# Designing a minibinder for ribosomal protein bS20

The target is small ribosomal subunit protein bS20: MANSKSALKRIRTSERNRLRNKSYKSAVRTLMKKYLQAVEEYAASPTPENKAVVDQRMSAAYSKIDKAVKRSVLHRNNGARKKARLAKALQQVASAS

The starting binder has 63 residues: PSEAEKRRLKIAAWTETVDLFMEAEEAADEAGGDAAAEDDRFAFNDALWNRIFEEIYQRKLAQ

The target site is mostly helical. It combines basic residues (K25, R29, R81, K82, R85, K88) with nonpolar ones (M32, L36, V39, A89, V93) and the acidic E40.

Every structure and binding effect described here is predicted by computation, not measured. Each mutant is built on and compared with the baseline, the best design so far. Swaps are always in the binder.

## 1. W14I+E26W+F53H

Binder W14 lies against target R85, K88 and A89, E26 pairs with target R29, and F53 grazes target Q92. What does replacing all three do?

The combination is predicted to be neutral and is not kept. The binder shifts, with I14 meeting target A89, Q92 and V93, W26 meeting target K25, V28, L74 and K82, and H53 finding no lasting partner. New nonpolar contact may offset the lost salt bridge and tryptophan ring.

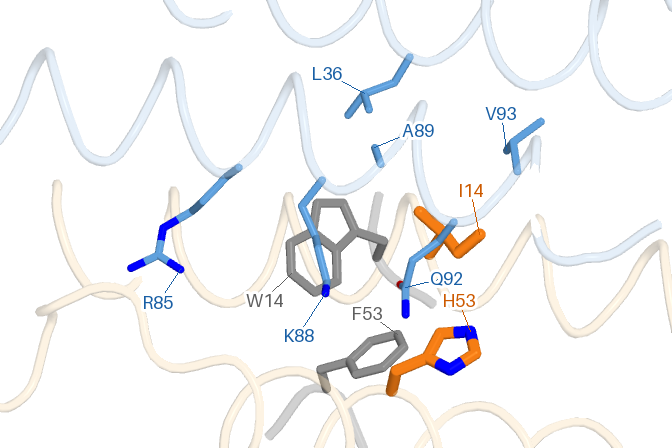
W14I and F53H near target R85, A89, Q92 and V93, with old side chains gray, new ones orange and target residues blue. Here and below, any dashes link polar atoms that lie close in one sampled model; a bond that most other predictions lack is treated as absent in the text.

## 2. T15V+E25L

Binder T15 touches target L36 and hydrogen-bonds to target E40, while E25 bonds with target N78 and K82. How do nonpolar replacements fare?

They underperform badly in silico. The binder cannot be placed reliably, so there are no new contacts to read. Losing the polar bonds is a plausible cause, but neither swap can be singled out.

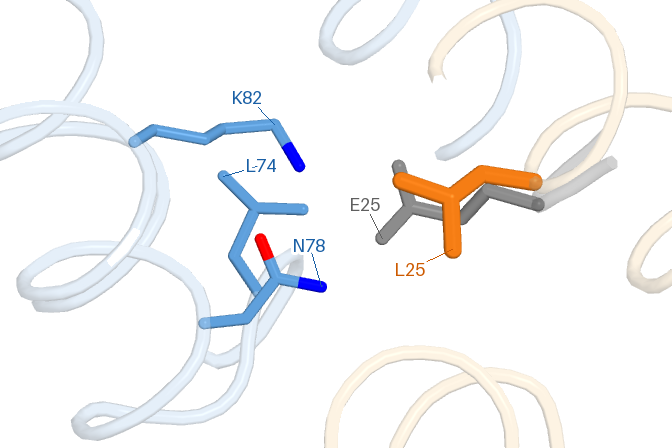
E25L beside target L74, N78 and K82.

## 3. I11V+M22L

In the binder's first helix, I11 rests on target E40 and V93, and M22 on target R29 and M32. What follows from these conservative swaps?

The modelled interaction gets stronger, and this mutant becomes the baseline. V11 contacts target V39, E40, A43 and Q92, while L22 keeps methionine's partners. The more compact side chains may seat the helix better, even though binder D19 and E23 lose salt bridges.

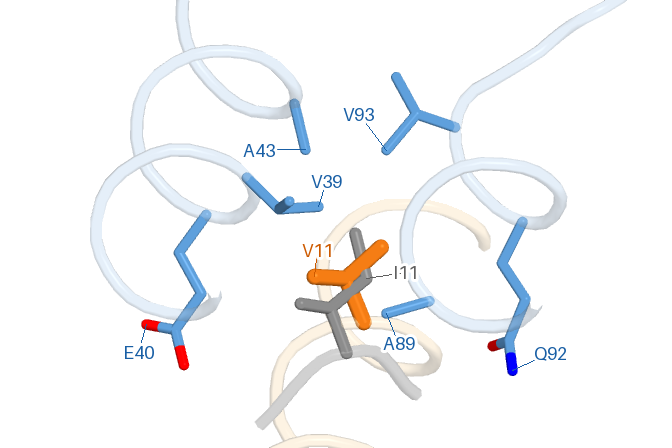
I11V among target V39, E40, A43, Q92 and V93.

## 4. E23D

Binder E23 now has no consistent contact with the target. Does shortening it by a carbon matter?

The swap is predicted to be beneficial and joins the baseline. D23 forms a salt bridge with target R29, and the binder repositions: its R7 bonds to the backbone of target A43, and its R8 pairs with target E40. The shorter acid probably presents its charge better in this arrangement.

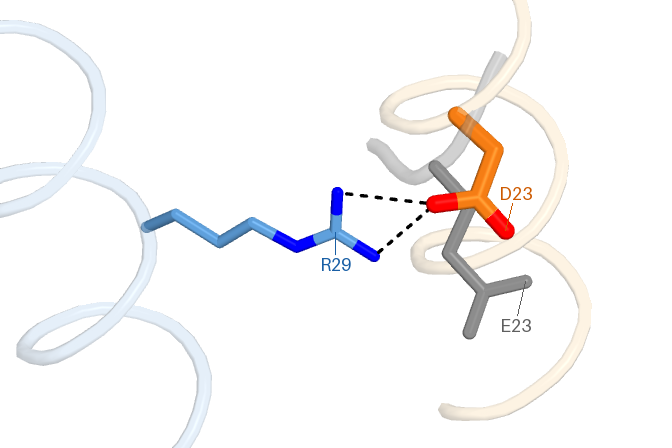
E23D next to target R29.

## 5. T15N+L22P

Binder T15 sits against target L36, and L22 against target R29 and M32. What happens with asparagine and proline there?

The modelled interaction gets much weaker, and no dependable bound structure emerges. Proline lacks the backbone hydrogen a helix needs and may distort the first helix, though N15 could also contribute.

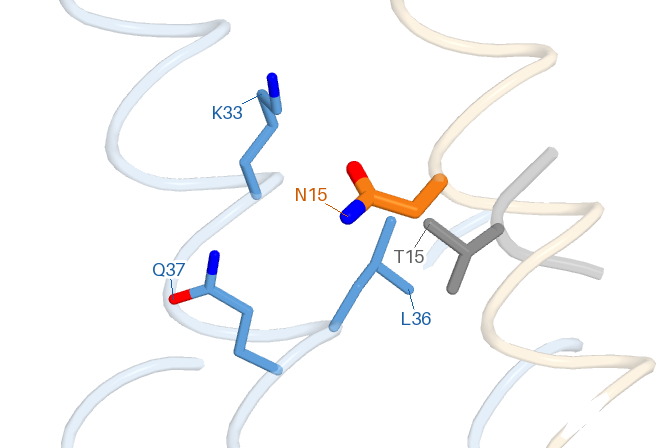
T15N near target K33, L36 and Q37.

## 6. R8K+D19M

In the baseline, binder R8 pairs with target E40 and touches target A44, while D19 forms salt bridges with target R29 and K33. How does the mutant compare?

It performs about equally in silico, so the baseline stands. K8 retains only target A44, M19 leans on target R29 and K33, and binder T15 gains a hydrogen bond to target E40. These contacts may compensate for the lost charge pairs.

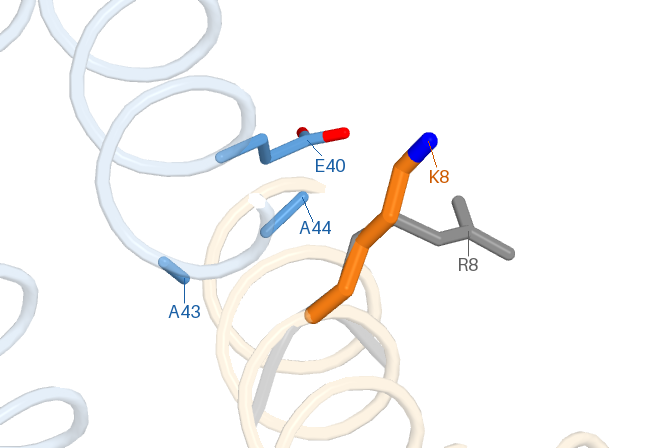
R8K beside target E40, A43 and A44.

## 7. K10R+V11I+F44S

Binder K10 brushes target Q92, V11 contacts target V39 and E40, and F44 has no regular partner. What is the net effect of these swaps?

The modelled interaction is essentially unchanged, and none is kept. R10 bonds to the backbone of target Q92, and I11 additionally reaches target A89 and V93. Binder R7 and R8 lose their bonds to target A43 and E40, so gains and losses may cancel.

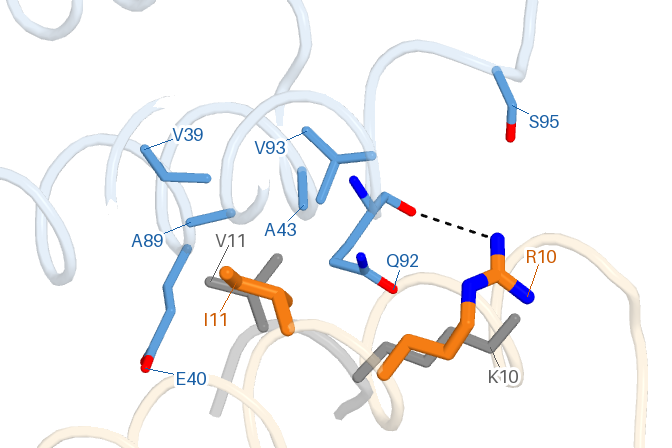
V11I and K10R with target V39, E40, A89, Q92 and V93.

## 8. R7F+D39H

Binder R7 bonds to the backbone of target A43 and touches target V93. In the second helix, D39 rests on target H75. What do ring side chains do here?

Together they are predicted to be strongly deleterious. The binder moves, F7 lies on target V93 and A96, and H39 has no stable contact. Losing R7's hydrogen bond, along with salt bridges from binder R8 and D19, may contribute, but the swaps' effects cannot be separated.

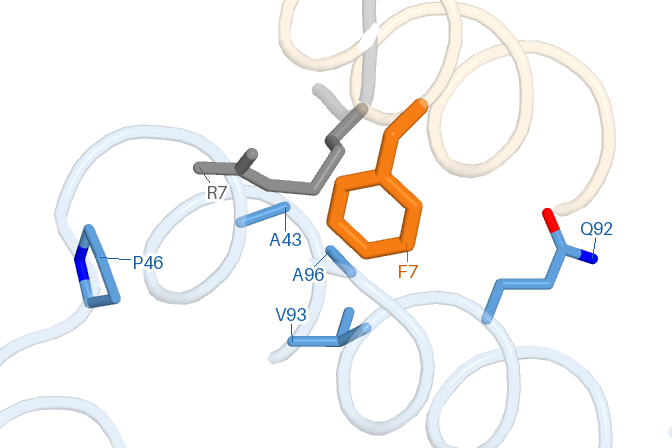
R7F near target A43, V93 and A96.

## 9. V18F+D19E+D23E

Binder V18 touches target L36, D19 pairs with target R29 and K33, and D23 also pairs with that arginine. What if each side chain grows?

The mutant underperforms by a wide margin in silico. F18 reaches target M32, L36, R85 and L86, but E19 merely rests on target K33 and E23 hardly meets target R29. The longer acids may misplace their charges, or the ring may crowd the interface.

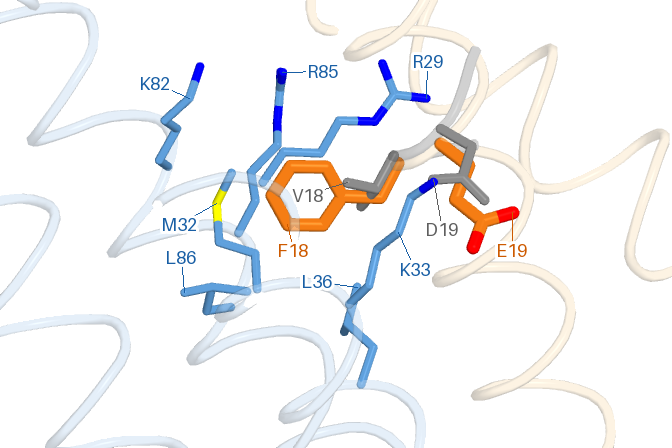
V18F and D19E among target R29, M32, K33, L36 and R85.

## 10. W14Y

Binder W14 covers target R85, K88 and A89 and hydrogen-bonds to the R85 backbone. How does another aromatic residue compare?

The modelled interaction gets weaker. Y14 keeps those contacts and adds target Q92, so the contacts do not explain the result. Tryptophan's larger nonpolar surface may suit this patch better.

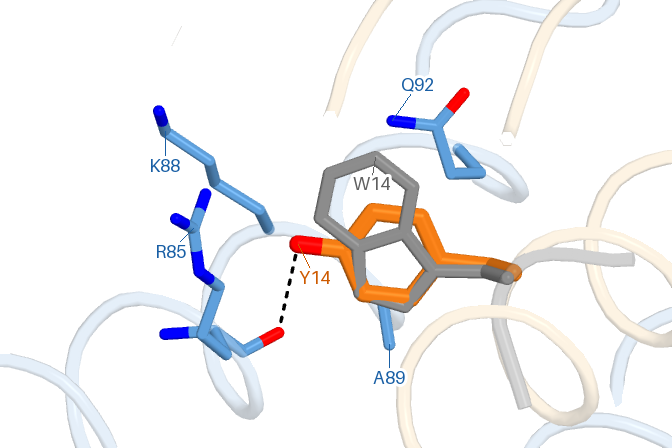
W14Y against target R85, K88, A89 and Q92.

## 11. V11I+W14Y

Binder V11 meets target V39 and E40, a helical turn from W14 on target R85, K88 and A89. What happens when isoleucine accompanies the tyrosine?

The pair is predicted to be deleterious. I11 adds target A89 and V93, and Y14 keeps tryptophan's partners. The extra contact apparently cannot make up for the tyrosine.

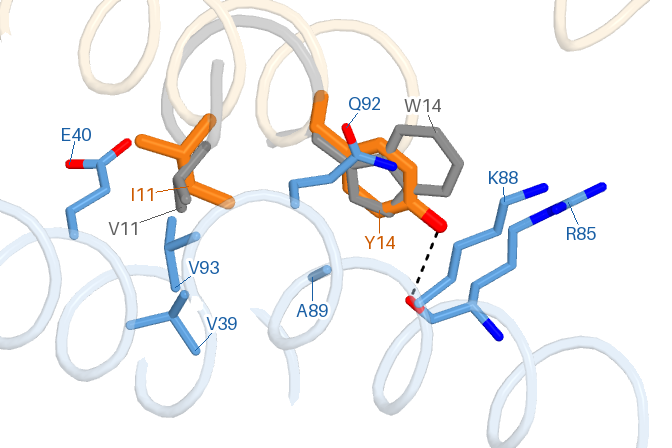
V11I and W14Y with target V39, E40, R85, A89 and V93.

## 12. L22M+F42D+I52E

Binder L22 lies on target R29 and M32, whereas F42 and I52 make no sustained target contact. How do methionine and two acids fare?

The mutant underperforms in silico. M22 trades target M32 for K82, D42 skims target N77, N78 and R81, and E52 remains unengaged. Leaving target M32 may matter, or the new charges may unsettle the binder's own packing.

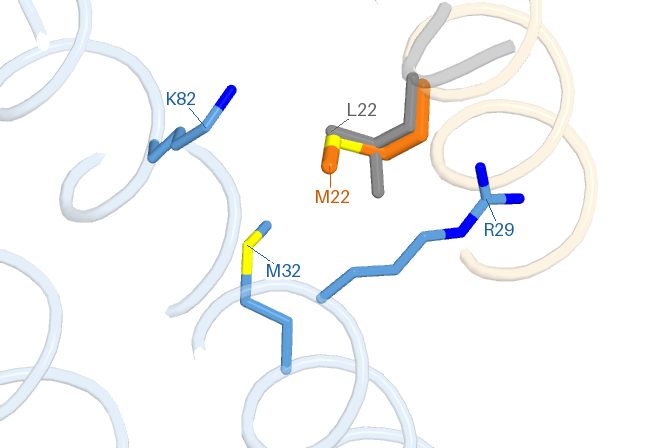
L22M beside target R29, M32 and K82.

## 13. D19S+L22F+F42Y

Binder D19 pairs with target R29 and K33, L22 contacts target R29 and M32, and F42 lacks a fixed partner. What does this set do?

It weakens the modelled interaction. F22 adds target V28 and K82, S19 only grazes target R29, and Y42 gains nothing. Since D19 is replaced without net cost in mutant 6, bulk at position 22 is a suspect, although serine also lacks methionine's reach.

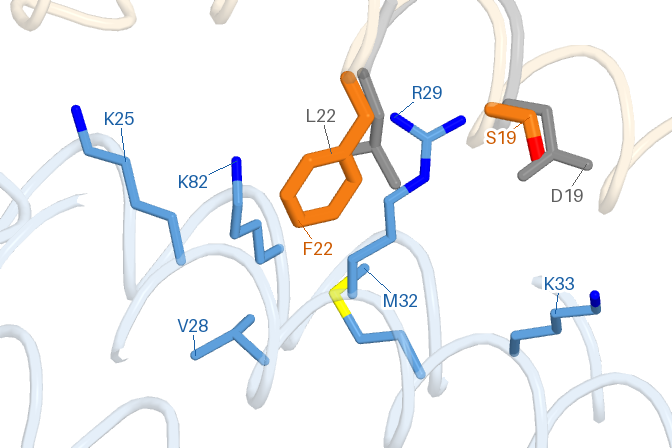
L22F and D19S near target V28, R29, M32, K33 and K82.

## 14. W49F

In the binder's third helix, W49 rests against target R85. Does ring size matter here?

The swap is predicted to be neutral, and the baseline stays. F49 still lies on target R85, suggesting that a smaller ring suffices. Binder R7 and R8 lose their bonds to target A43 and E40 without evident net cost.

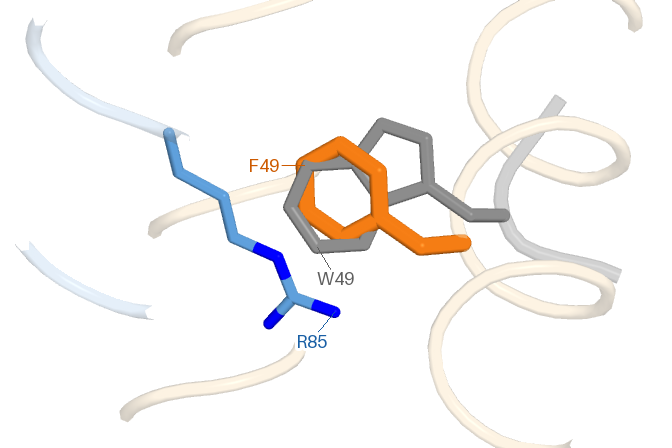
W49F next to target R85.

## 15. K10Q

Binder K10 makes only glancing contact with target Q92. What comes of removing its charge?

The mutant underperforms in silico. Q10 touches target Q92 just as lightly. Binder R7 and R8 lose their bonds to target A43 and E40, but that also happens in neutral mutants, so the contacts leave this result unexplained.

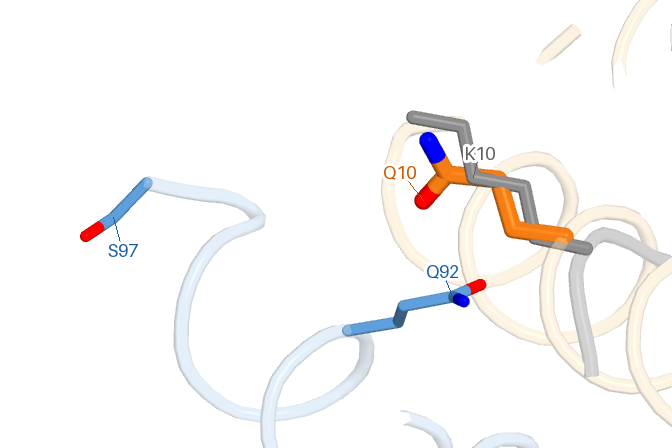
K10Q near target Q92 and S97.

## 16. D39Y+F44S+W49F

Binder D39 touches target H75, F44 has no persistent contact, and W49 lies on target R85. How do these swaps behave together?

The mutant outperforms the baseline in silico and replaces it. Y39 and S44 brush target R81, F49 stays on target R85, and the backbone of binder A43 gains a hydrogen bond to that same R85. The second helix may settle better against these arginines. D39Y is the only previously untried swap, but the gain could depend on the combination.

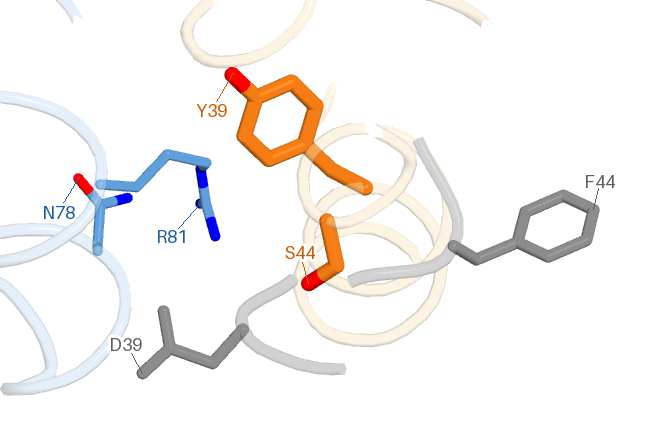
D39Y and F44S near target N78 and R81, with the old binder laid onto the new pose.

## 17. W14D

Binder W14 now lies across target K88, A89 and Q92, still bonded to the backbone of target R85. How does an acid fare beside these basic residues?

The swap is predicted to be deleterious. D14 forms a salt bridge with target K88, touches target A89 and hydrogen-bonds to target Q92. These polar bonds probably cannot replace the broad ring and its backbone bond.

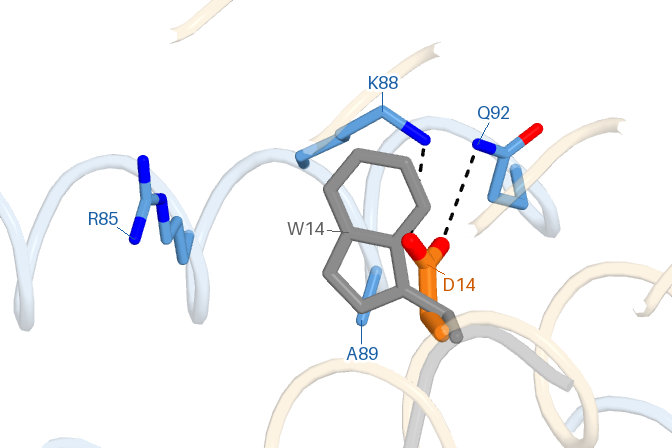
W14D among target R85, K88, A89 and Q92.

## 18. F21Q+D23A

Binder F21 just reaches target R85, and D23 pairs with target R29. What results from glutamine and alanine?

The modelled interaction gets weaker. Q21 hydrogen-bonds to target R85, but A23 has no lasting contact. The missing salt bridge is a likely cause, consistent with mutant 4, though F21Q may share responsibility.

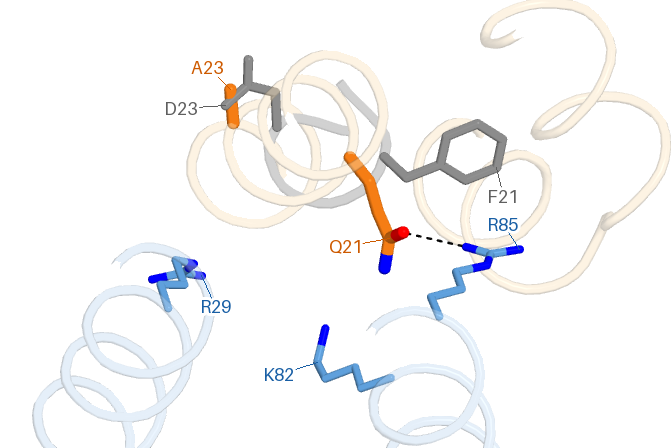
F21Q and D23A with target R29, K82 and R85.

## 19. W14E

Binder W14 spans target K88, A89 and Q92 and bonds to the backbone of target R85. What does glutamate, with more reach than aspartate, do here?

It underperforms the baseline in silico. E14 contacts target K88 and A89 and pairs with the lysine, but the backbone bond is gone. This patch again seems to prefer nonpolar surface to a complementary charge.

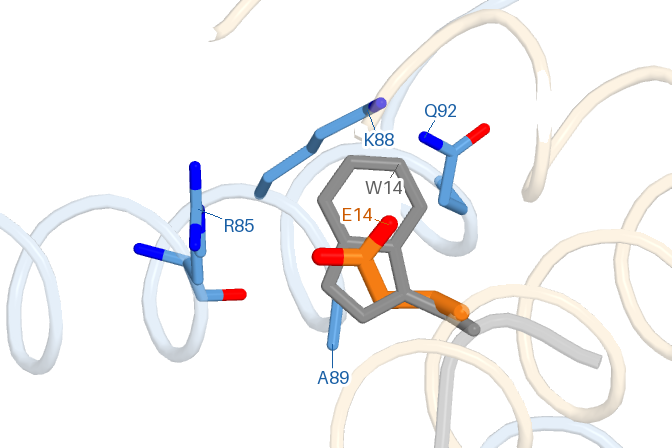
W14E beside target R85, K88, A89 and Q92.

## What bS20 wants from a binder

The best design is mutant 16, which carries I11V+M22L+E23D+D39Y+F44S+W49F and far outperforms the start in silico: PSEAEKRRLKVAAWTETVDLFLDAEEAADEAGGDAAAEYDRFASNDALFNRIFEEIYQRKLAQ

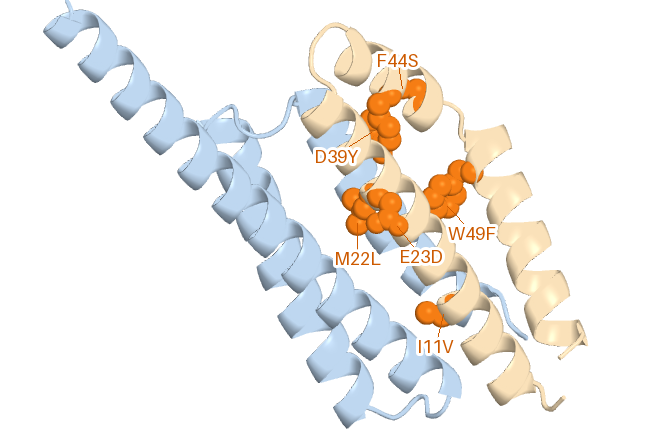
The whole final complex, with the target pale blue, the binder pale orange and side chains that differ from the start as orange spheres.

The predictions favor a first helix with a nonpolar face. Binder W14 covers the patch around target K88 and A89, while compact V11, V18 and L22 meet target V39, L36 and M32, respectively. Tryptophan at 14 outperforms tyrosine and both acids in silico, and isoleucine is tested only within a neutral combination.

They also favor acids facing the target's basic residues, most clearly aspartate at binder position 23 against target R29. In the final model, binder D19 and E26 share that arginine, and binder E25, D29, D40 and D46 pair with target K82, K25, R81 and R85, respectively. Binder R7 and R8 hold the region around target A43 and E40. Beyond the first helix, binder Y39, S44 and F49 are favored as a set, with the F49 ring on target R85.

The predictions argue against glutamine at binder position 10. With less certainty, because the swaps come in groups, they also disfavor proline in the first helix, phenylalanine at 7, 18 or 22, and nonpolar replacements for T15 and E25 together. Touching more of the target does not by itself improve predicted binding.